# Reshaping a nanobody against a Marinococcus glutaredoxin domain

The site on this glutaredoxin domain-containing protein from Marinococcus posed a mixed chemical problem. Built mostly from loops, it set greasy phenylalanine, valine and proline side chains among amides, serines, lysines and exposed backbone. A binder had to cover the nonpolar parts without burying polar groups that then lacked a partner.

Target sequence: MNYEVQIFTQPNCSSCAKVKGWFQENRISYIEKDIVNDPQANQEFGALNEKFVPITIITADDKRHQVVGPNLKKIKTIVTATGISGQSH

Starting nanobody: EVQLVESGGGLVQTGDSLRLSCAASGSLSGYYEMAWFRQAPGKQRELVARVFDDGNTYYADFAKVRFTISRDTAKQTVYLQMSSLRPEDTAVYYCAVLDEDGPYWGQGTQVTVSS

The predicted pose of the binder on its target:
């Protein structure tokens, strides 16, 4: 199984910190995309047609899941359903 | 269900100031942030400013000098103080709230700045 987690963030975003913290506590690697300080992340964020950060993108087995905002319940459901949670690597 | 009520829009002249208000009715989650967006005719909705749950703020570049976002947590209300208004600030201004259940949007309030 291959997977990737991306989190679109901005500086001083407390809800972004909550989402990153959850992945850190669960030892799940993620790529942070700072839409203010990284021009490429800004471009990618614009293409999502979303207006808020954080945005969590979970790609597993060629299926893409998107969560807008600090919805940890939905994030946890996706991680559990895709088999990412509890990874031993 | 959360509802957002904007007020304070109107027709003003270049150089004027205007204060927008938006009150959220209903129960928000323990975390929430509030924001102002705007949409000019023929353009996409763009961020003006946001205030996060911890009180930190973020402004779009065009707003950094002339606009101030603030909130009154006890009233679940966000404000946008706009100064030195220009014709290019003409738009519908939308209040938004983000909590754990998703974003909520107001109906918008028109701001028109004449020459």
């Amino acid at each position: 199984m291959n997977y990737e987690v991306q989190i679109f963030t901005q500086p001083n975003c407390s809800s972004c910190a909550k989402v990153k913290g959850w992945f850190q506590e669960n030892r799940i690697s993620y790529i942070e995309k700072d839409i203010v300080n990284d021009p490429q992340a800004n471009q990618e964020f614009g293409a999502l047609n979303e207006k808020f950060v954080p945005i969590t993108i979970i790609t597993a087995d060629d299926k893409r899941h998107q969560v807008v905002g600090p919805n940890l319940k939905k994030i946890k459901t996706i991680v559990t359903a895709t088999g990412i949670s509890g990874q031993s690597h | 269900e959360v509802q957002l009520v904007e007020s304070g829009g109107g027709l003003v002249q270049t150089g004027d100031s205007l204060r927008l208000s938006c009150a959220a009715s209903g129960s928000l989650s323990g975390y929430y942030e509030m924001a102002w967006f705007r949409q000019a005719p023929g353009k996409q909705r763009e961020l003006v400013a946001r205030v996060f749950d911890d009180g930190n703020t973020y402004y779009a570049d065009f707003a950094k000098v002339r606009f101030t976002i603030s909130r009154d947590t006890a009233k679940q209300t966000v404000y946008l103080q706009m100064s030195s208004l220009r014709p290019e600030d003409t738009a519908v201004y939308y209040c938004a709230v983000l909590d754990e259940d998703g974003p909520y949007w107001g109906q918008g309030t028109q701001v028109t700045v004449s020459s």

All structures and binding outcomes here were computed, and none came from an assay. Numbering is sequential along each chain rather than by an antibody scheme, and both chains have a Phe52. Each trial made replacements in the template, the best design up to that point.

## Trial 1: Y32F

Y32F and the template were predicted to bind about equally well. Neither tyrosine nor phenylalanine at this CDR1 position held a steady target contact, so the hydroxyl presumably had little to contribute. The template kept Tyr32.

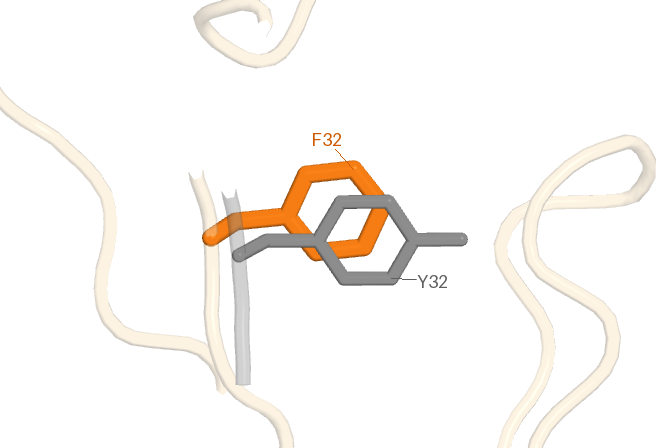
Y32F, with the old side chain gray and the new one orange; target residues, blue in close-ups, were too distant to draw. Here and below, any dashes link polar atoms that lie close in one sampled model; the description keeps to bonds found in a majority of the models.

## Trial 2: E33Q/Y58W

E33Q/Y58W appeared beneficial to predicted binding and became the template. In CDR1, Glu33 had only grazed target Ser15, Phe52 and Val53, whereas Gln33 lay against that phenylalanine and hydrogen-bonded to the Val53 backbone. An amide can donate a hydrogen bond where a carboxylate cannot, which may have helped. In CDR2, Trp58 covered target Gln10 and Val36 as tyrosine had, while elsewhere binder Tyr31 let go of target Ser15 and Pro70. The gain could not be assigned to either replacement alone.

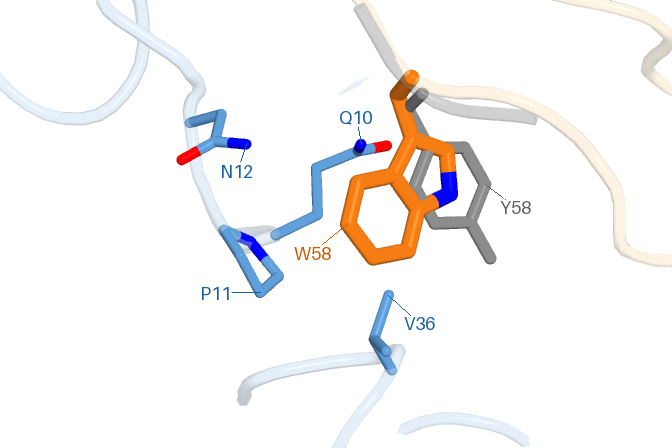
Y58W with target Gln10, Pro11, Asn12 and Val36.

## Trial 3: N56G/P103R

Against the template, N56G/P103R was expected to be much the weaker binder and was dropped. Asn56 in CDR2 had rested on target Asn12, and Pro103 in CDR3 on target Phe52. The variant could not be placed reliably, so I could only infer that the loops had loosened or that arginine suited the aromatic patch poorly.

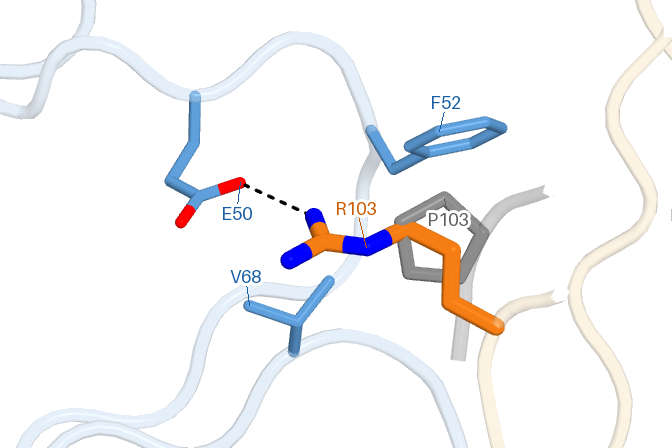
P103R with target Glu50, Phe52 and Val68.

## Trial 4: L98Y

The L98Y variant was predicted to bind far more weakly than the template, which stood. Leu98 in CDR3 had fitted against target Phe52, Gly69 and Pro70. No trustworthy complex emerged with tyrosine, whose long, rigid side chain plausibly needed more room than was available.

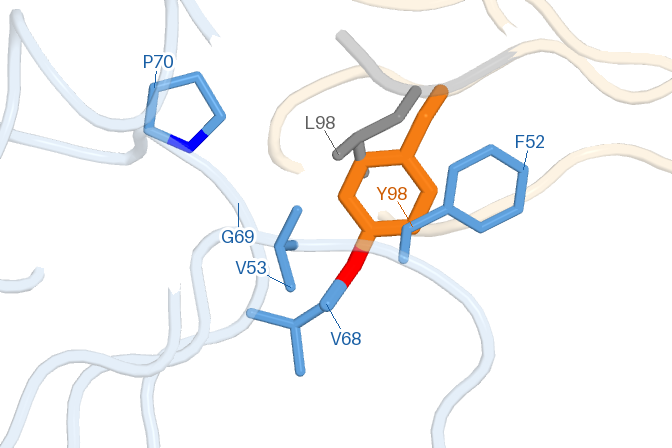
L98Y with target Phe52, Val53, Val68, Gly69 and Pro70.

## Trial 5: N56P/A96P

N56P/A96P appeared severely detrimental to modelled binding and was set aside. Binder Asn56 had touched target Asn12, and Ala96, at the base of CDR3, had met target Phe52. Proline restricts the backbone and removes its amide hydrogen, so either replacement might have distorted the nanobody, but the variant's structure on the target was too uncertain to tell.

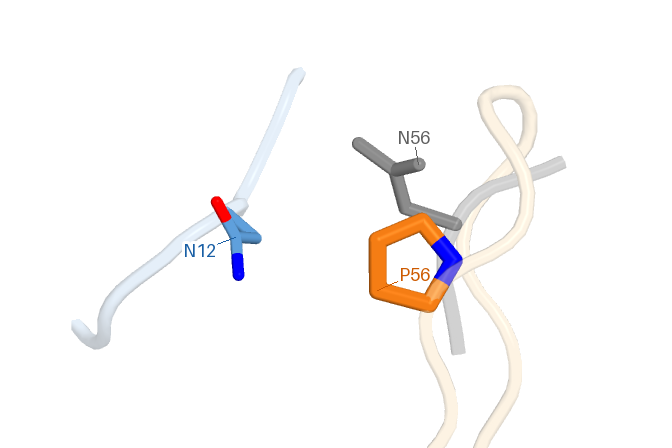
N56P with target Asn12.

## Trial 6: S29D/E100D

Compared with the template, S29D/E100D was computed to be the stronger binder, and both replacements were carried forward. Position 29 in CDR1 had no lasting target contact before or after. Glu100 in CDR3 had by now been only brushing target Pro70 and Asn71, while the shorter Asp100 settled against Asn71 and made a backbone hydrogen bond to it. Binder Gln33 gained a hydrogen bond to target Ser15, and binder Phe52 lost touch with target Gln10. A closer CDR3 fit was a reasonable explanation, though Asp29 could have contributed indirectly.

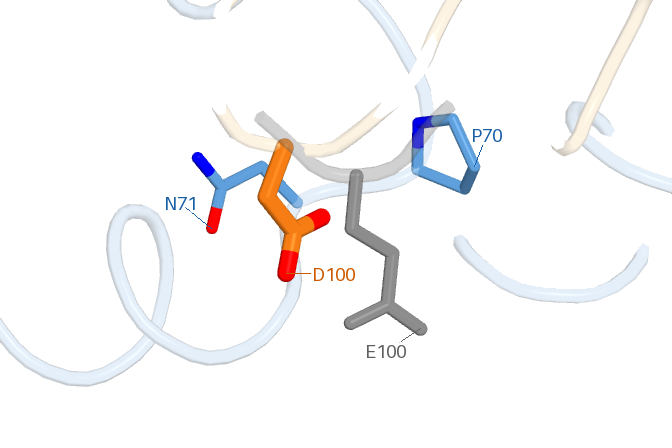
E100D with target Pro70 and Asn71.

## Trial 7: Q33T/L98D

Q33T/L98D bound far more weakly than the template in the prediction and was rejected. Binder Gln33 had hydrogen-bonded to target Ser15 and the Val53 backbone, and binder Leu98 had leaned on target Phe52. With no dependable pose to inspect, I suspected that threonine lacked the reach, that aspartate was costly to bury beside the ring, or both.

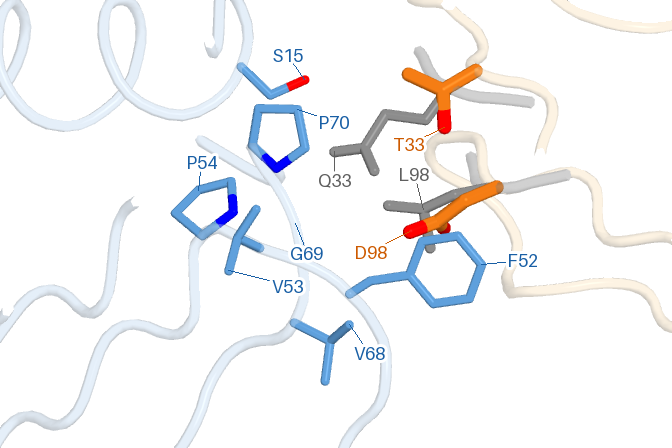
Q33T/L98D laid onto the earlier design's pose, with target residues including Ser15, Phe52, Val53 and Pro70.

## Trial 8: R50K/F52L

R50K/F52L looked very damaging to predicted binding, leaving the template unchanged. In CDR2, Arg50 had linked target Gln10 and the Lys51 backbone through hydrogen bonds, and binder Phe52 had covered target Cys13. The variant found no convincing placement. Losing the branched guanidinium or the flat ring could each have been responsible.

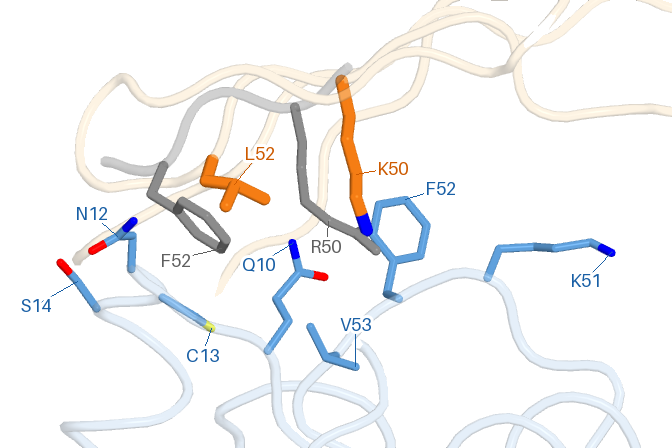
R50K/F52L with target residues including Gln10, Asn12, Cys13 and Lys51.

## Trial 9: L98A

Versus the template, L98A was predicted to be the stronger binder, and it took over that role. Alanine still reached target Phe52, as leucine had. Binder Ala35 now met that ring too, and binder Tyr32 came onto target Ser15 and Gly69. Hydrogen bonds from binder Gln33, Arg45 and Asp100 to target Ser15, Lys51 and Asn71, respectively, were lost. The smaller side chain probably let the surfaces close together, consistent with the poor result for tyrosine here.

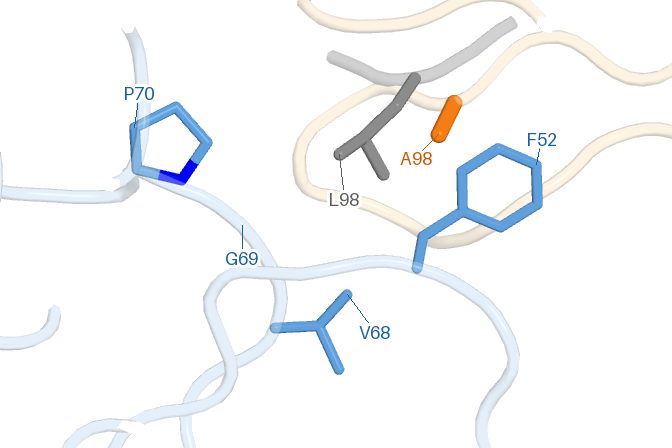
L98A with target Phe52, Val68, Gly69 and Pro70.

## Trial 10: G102N

G102N appeared detrimental to computed binding and was not kept. Gly102 in CDR3 had skimmed target Val68, and asparagine made no stable contact. So small a change explained little, although the loop may have needed glycine's backbone freedom.

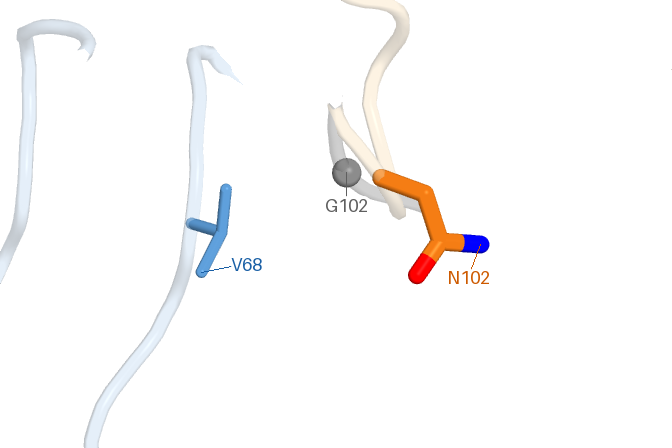
G102N with target Val68.

## Trial 11: Q33M/T57R

Beside the template, Q33M/T57R was modelled as by far the weaker binder and was discarded. Binder Gln33 had contacted target Phe52 and hydrogen-bonded to the Val53 backbone, a bond methionine could not donate. Thr57 in CDR2 had made a backbone hydrogen bond to target Asn12, which a bulky arginine might have disturbed. The variant's pose was too doubtful to confirm either idea.

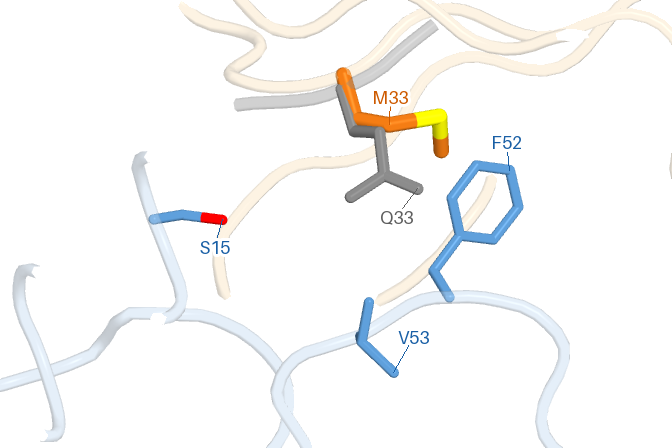
Q33M laid onto the earlier design's pose, with target Ser15, Phe52 and Val53.

## Trial 12: F52Y/W58F

F52Y/W58F was predicted to bind much less tightly, so the template remained. Binder Phe52 had lain across target Gln10, Asn12 and Cys13; tyrosine kept the Asn12 and Cys13 contacts but hydrogen-bonded to Gln10 instead. Binder Phe58 retained tryptophan's contacts with target Gln10 and Val36 but missed Pro11, and the backbone bond from binder Thr57 to target Asn12 disappeared. The new hydrogen bond apparently did not compensate for a poorer fit along this loop.

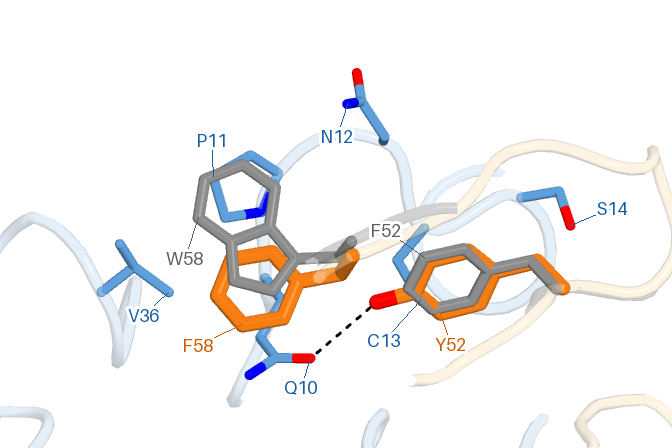
F52Y/W58F with target Gln10, Pro11, Asn12, Cys13, Ser14 and Val36.

## Trial 13: Y32R/D100Y

Y32R/D100Y seemed highly unfavorable for predicted binding and was left behind. Binder Tyr32 had spanned target Ser15, Gly69 and Pro70, and binder Asp100 had sat against target Asn71. No reliable complex was obtained. A flexible cation may have been a poor substitute for the ring, or Tyr100 may have crowded CDR3.

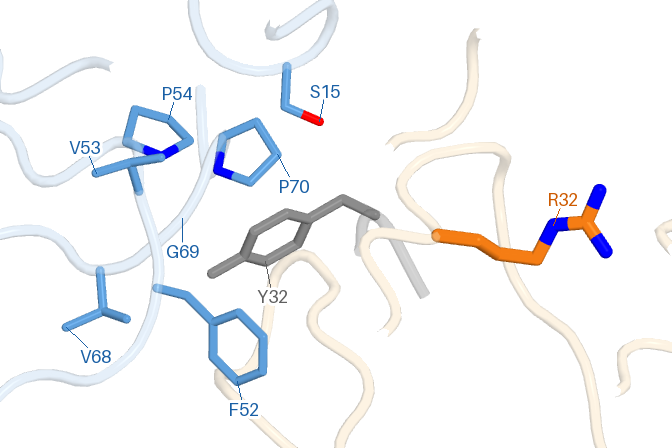
Y32R with target residues including Ser15, Gly69 and Pro70.

## Trial 14: Y32L

Relative to the template, Y32L was expected to be a far weaker binder, and tyrosine stayed. The variant could not be positioned with confidence, but branched leucine probably failed to reproduce the flat contact with target Ser15, Gly69 and Pro70. The neutral Y32F result had both preserved a ring and come before this position engaged the target.

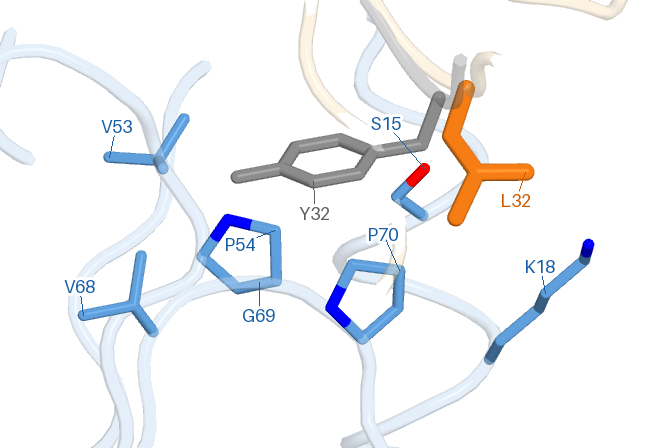
Y32L with target residues including Ser15, Lys18, Gly69 and Pro70.

## Trial 15: D54G/W58V

D54G/W58V was computed to bind far more weakly than the template and was not adopted. In CDR2, Asp54 had rested on target Ser14, which glycine scarcely reached. Val58 kept tryptophan's contact with target Gln10 but gave up Pro11 and Val36. Binder Arg50 gained packing against target Gln10, yet binder Tyr32 and Phe52 left target Ser15 and Asn12, respectively, and binder Asp53 lost its hydrogen bond to target Ser14. Together the smaller residues seemed to loosen this side of the interface.

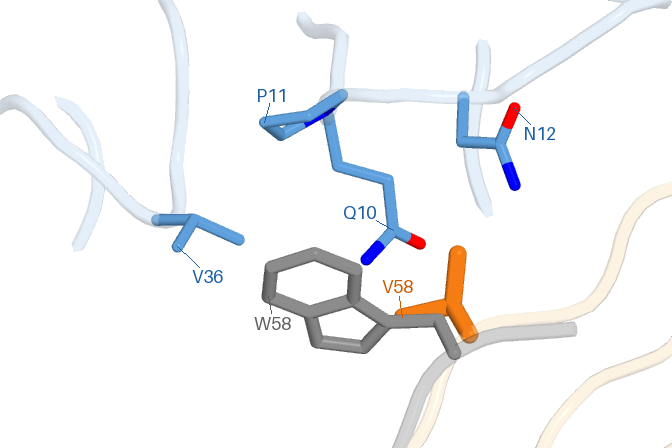
W58V with target Gln10, Pro11, Asn12 and Val36.

## Trial 16: Y32G/R50K

Y32G/R50K appeared strongly detrimental to modelled binding, and the template held. Where binder Tyr32 had covered target Ser15, Gly69 and Pro70, glycine only grazed Ser15 and Pro70. Lys50 preserved arginine's hydrogen bonds to target Gln10 and the Lys51 backbone. Binder Asp100 shifted from target Asn71 to Val67 and Lys74, binder Asn56 met target Asn12, and binder Asp53 and Pro103 released target Ser14 and Phe52, respectively. Given Y32L, I suspected the missing ring, though lysine was never tested alone.

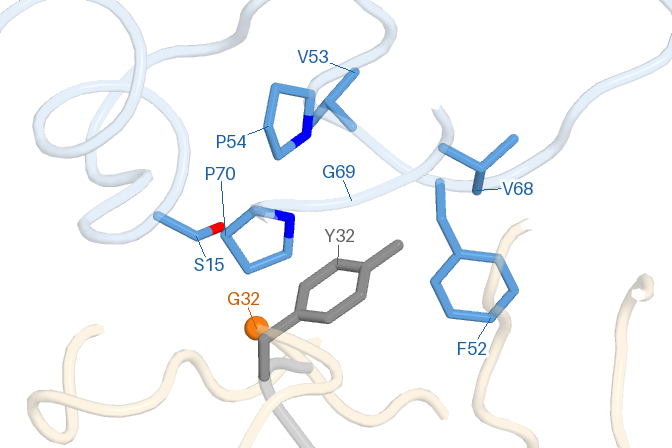
Y32G with target residues including Ser15, Phe52, Gly69 and Pro70.

## The resulting design

The best design overall carried S29D/E33Q/Y58W/L98A/E100D and was predicted to bind far better than the starting nanobody, through a confidently modelled interface.

Final sequence: EVQLVESGGGLVQTGDSLRLSCAASGSLDGYYQMAWFRQAPGKQRELVARVFDDGNTWYADFAKVRFTISRDTAKQTVYLQMSSLRPEDTAVYYCAVADDDGPYWGQGTQVTVSS

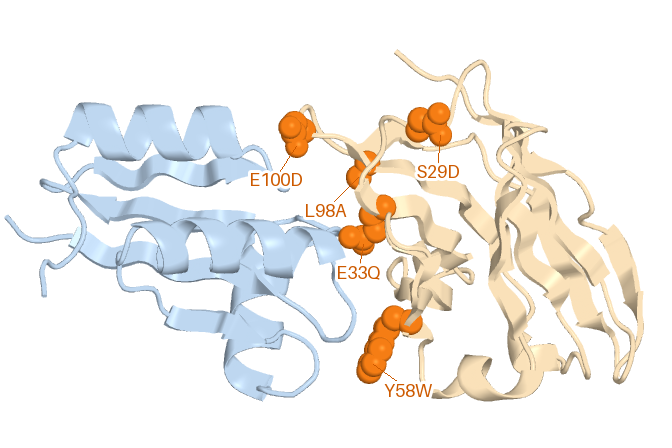
The whole final complex, with the target pale blue, the binder pale orange and side chains that differ from the start as orange spheres.

## What this target wants from a binder

The predictions favored a snug pocket around target Phe52, with small binder residues (Ala35, Ala96, Ala98 and Pro103) beside the framework aromatics Phe37 and Trp105. Alanine at binder position 98 was the only improvement isolated by a single replacement. On the flanks they favored aromatic binder side chains: Tyr32 over target Ser15, Gly69 and Pro70, and Phe52 and Trp58 along the target loop from Gln10 to Cys13.

The preferred designs also answered the target's polar groups. Binder Gln33 and Arg50 hydrogen-bonded to target backbone, binder Asp53 paired with target Ser14 and Lys18, and the short Asp100 lay against target Asn71.

The predictions argued directly against tyrosine at binder position 98, leucine at 32 and asparagine in place of Gly102. Less certainly, because the replacements came in pairs, they disfavored charge at 98 or 103, proline at 56 or 96, loss of the amide at 33, and smaller side chains in place of Trp58.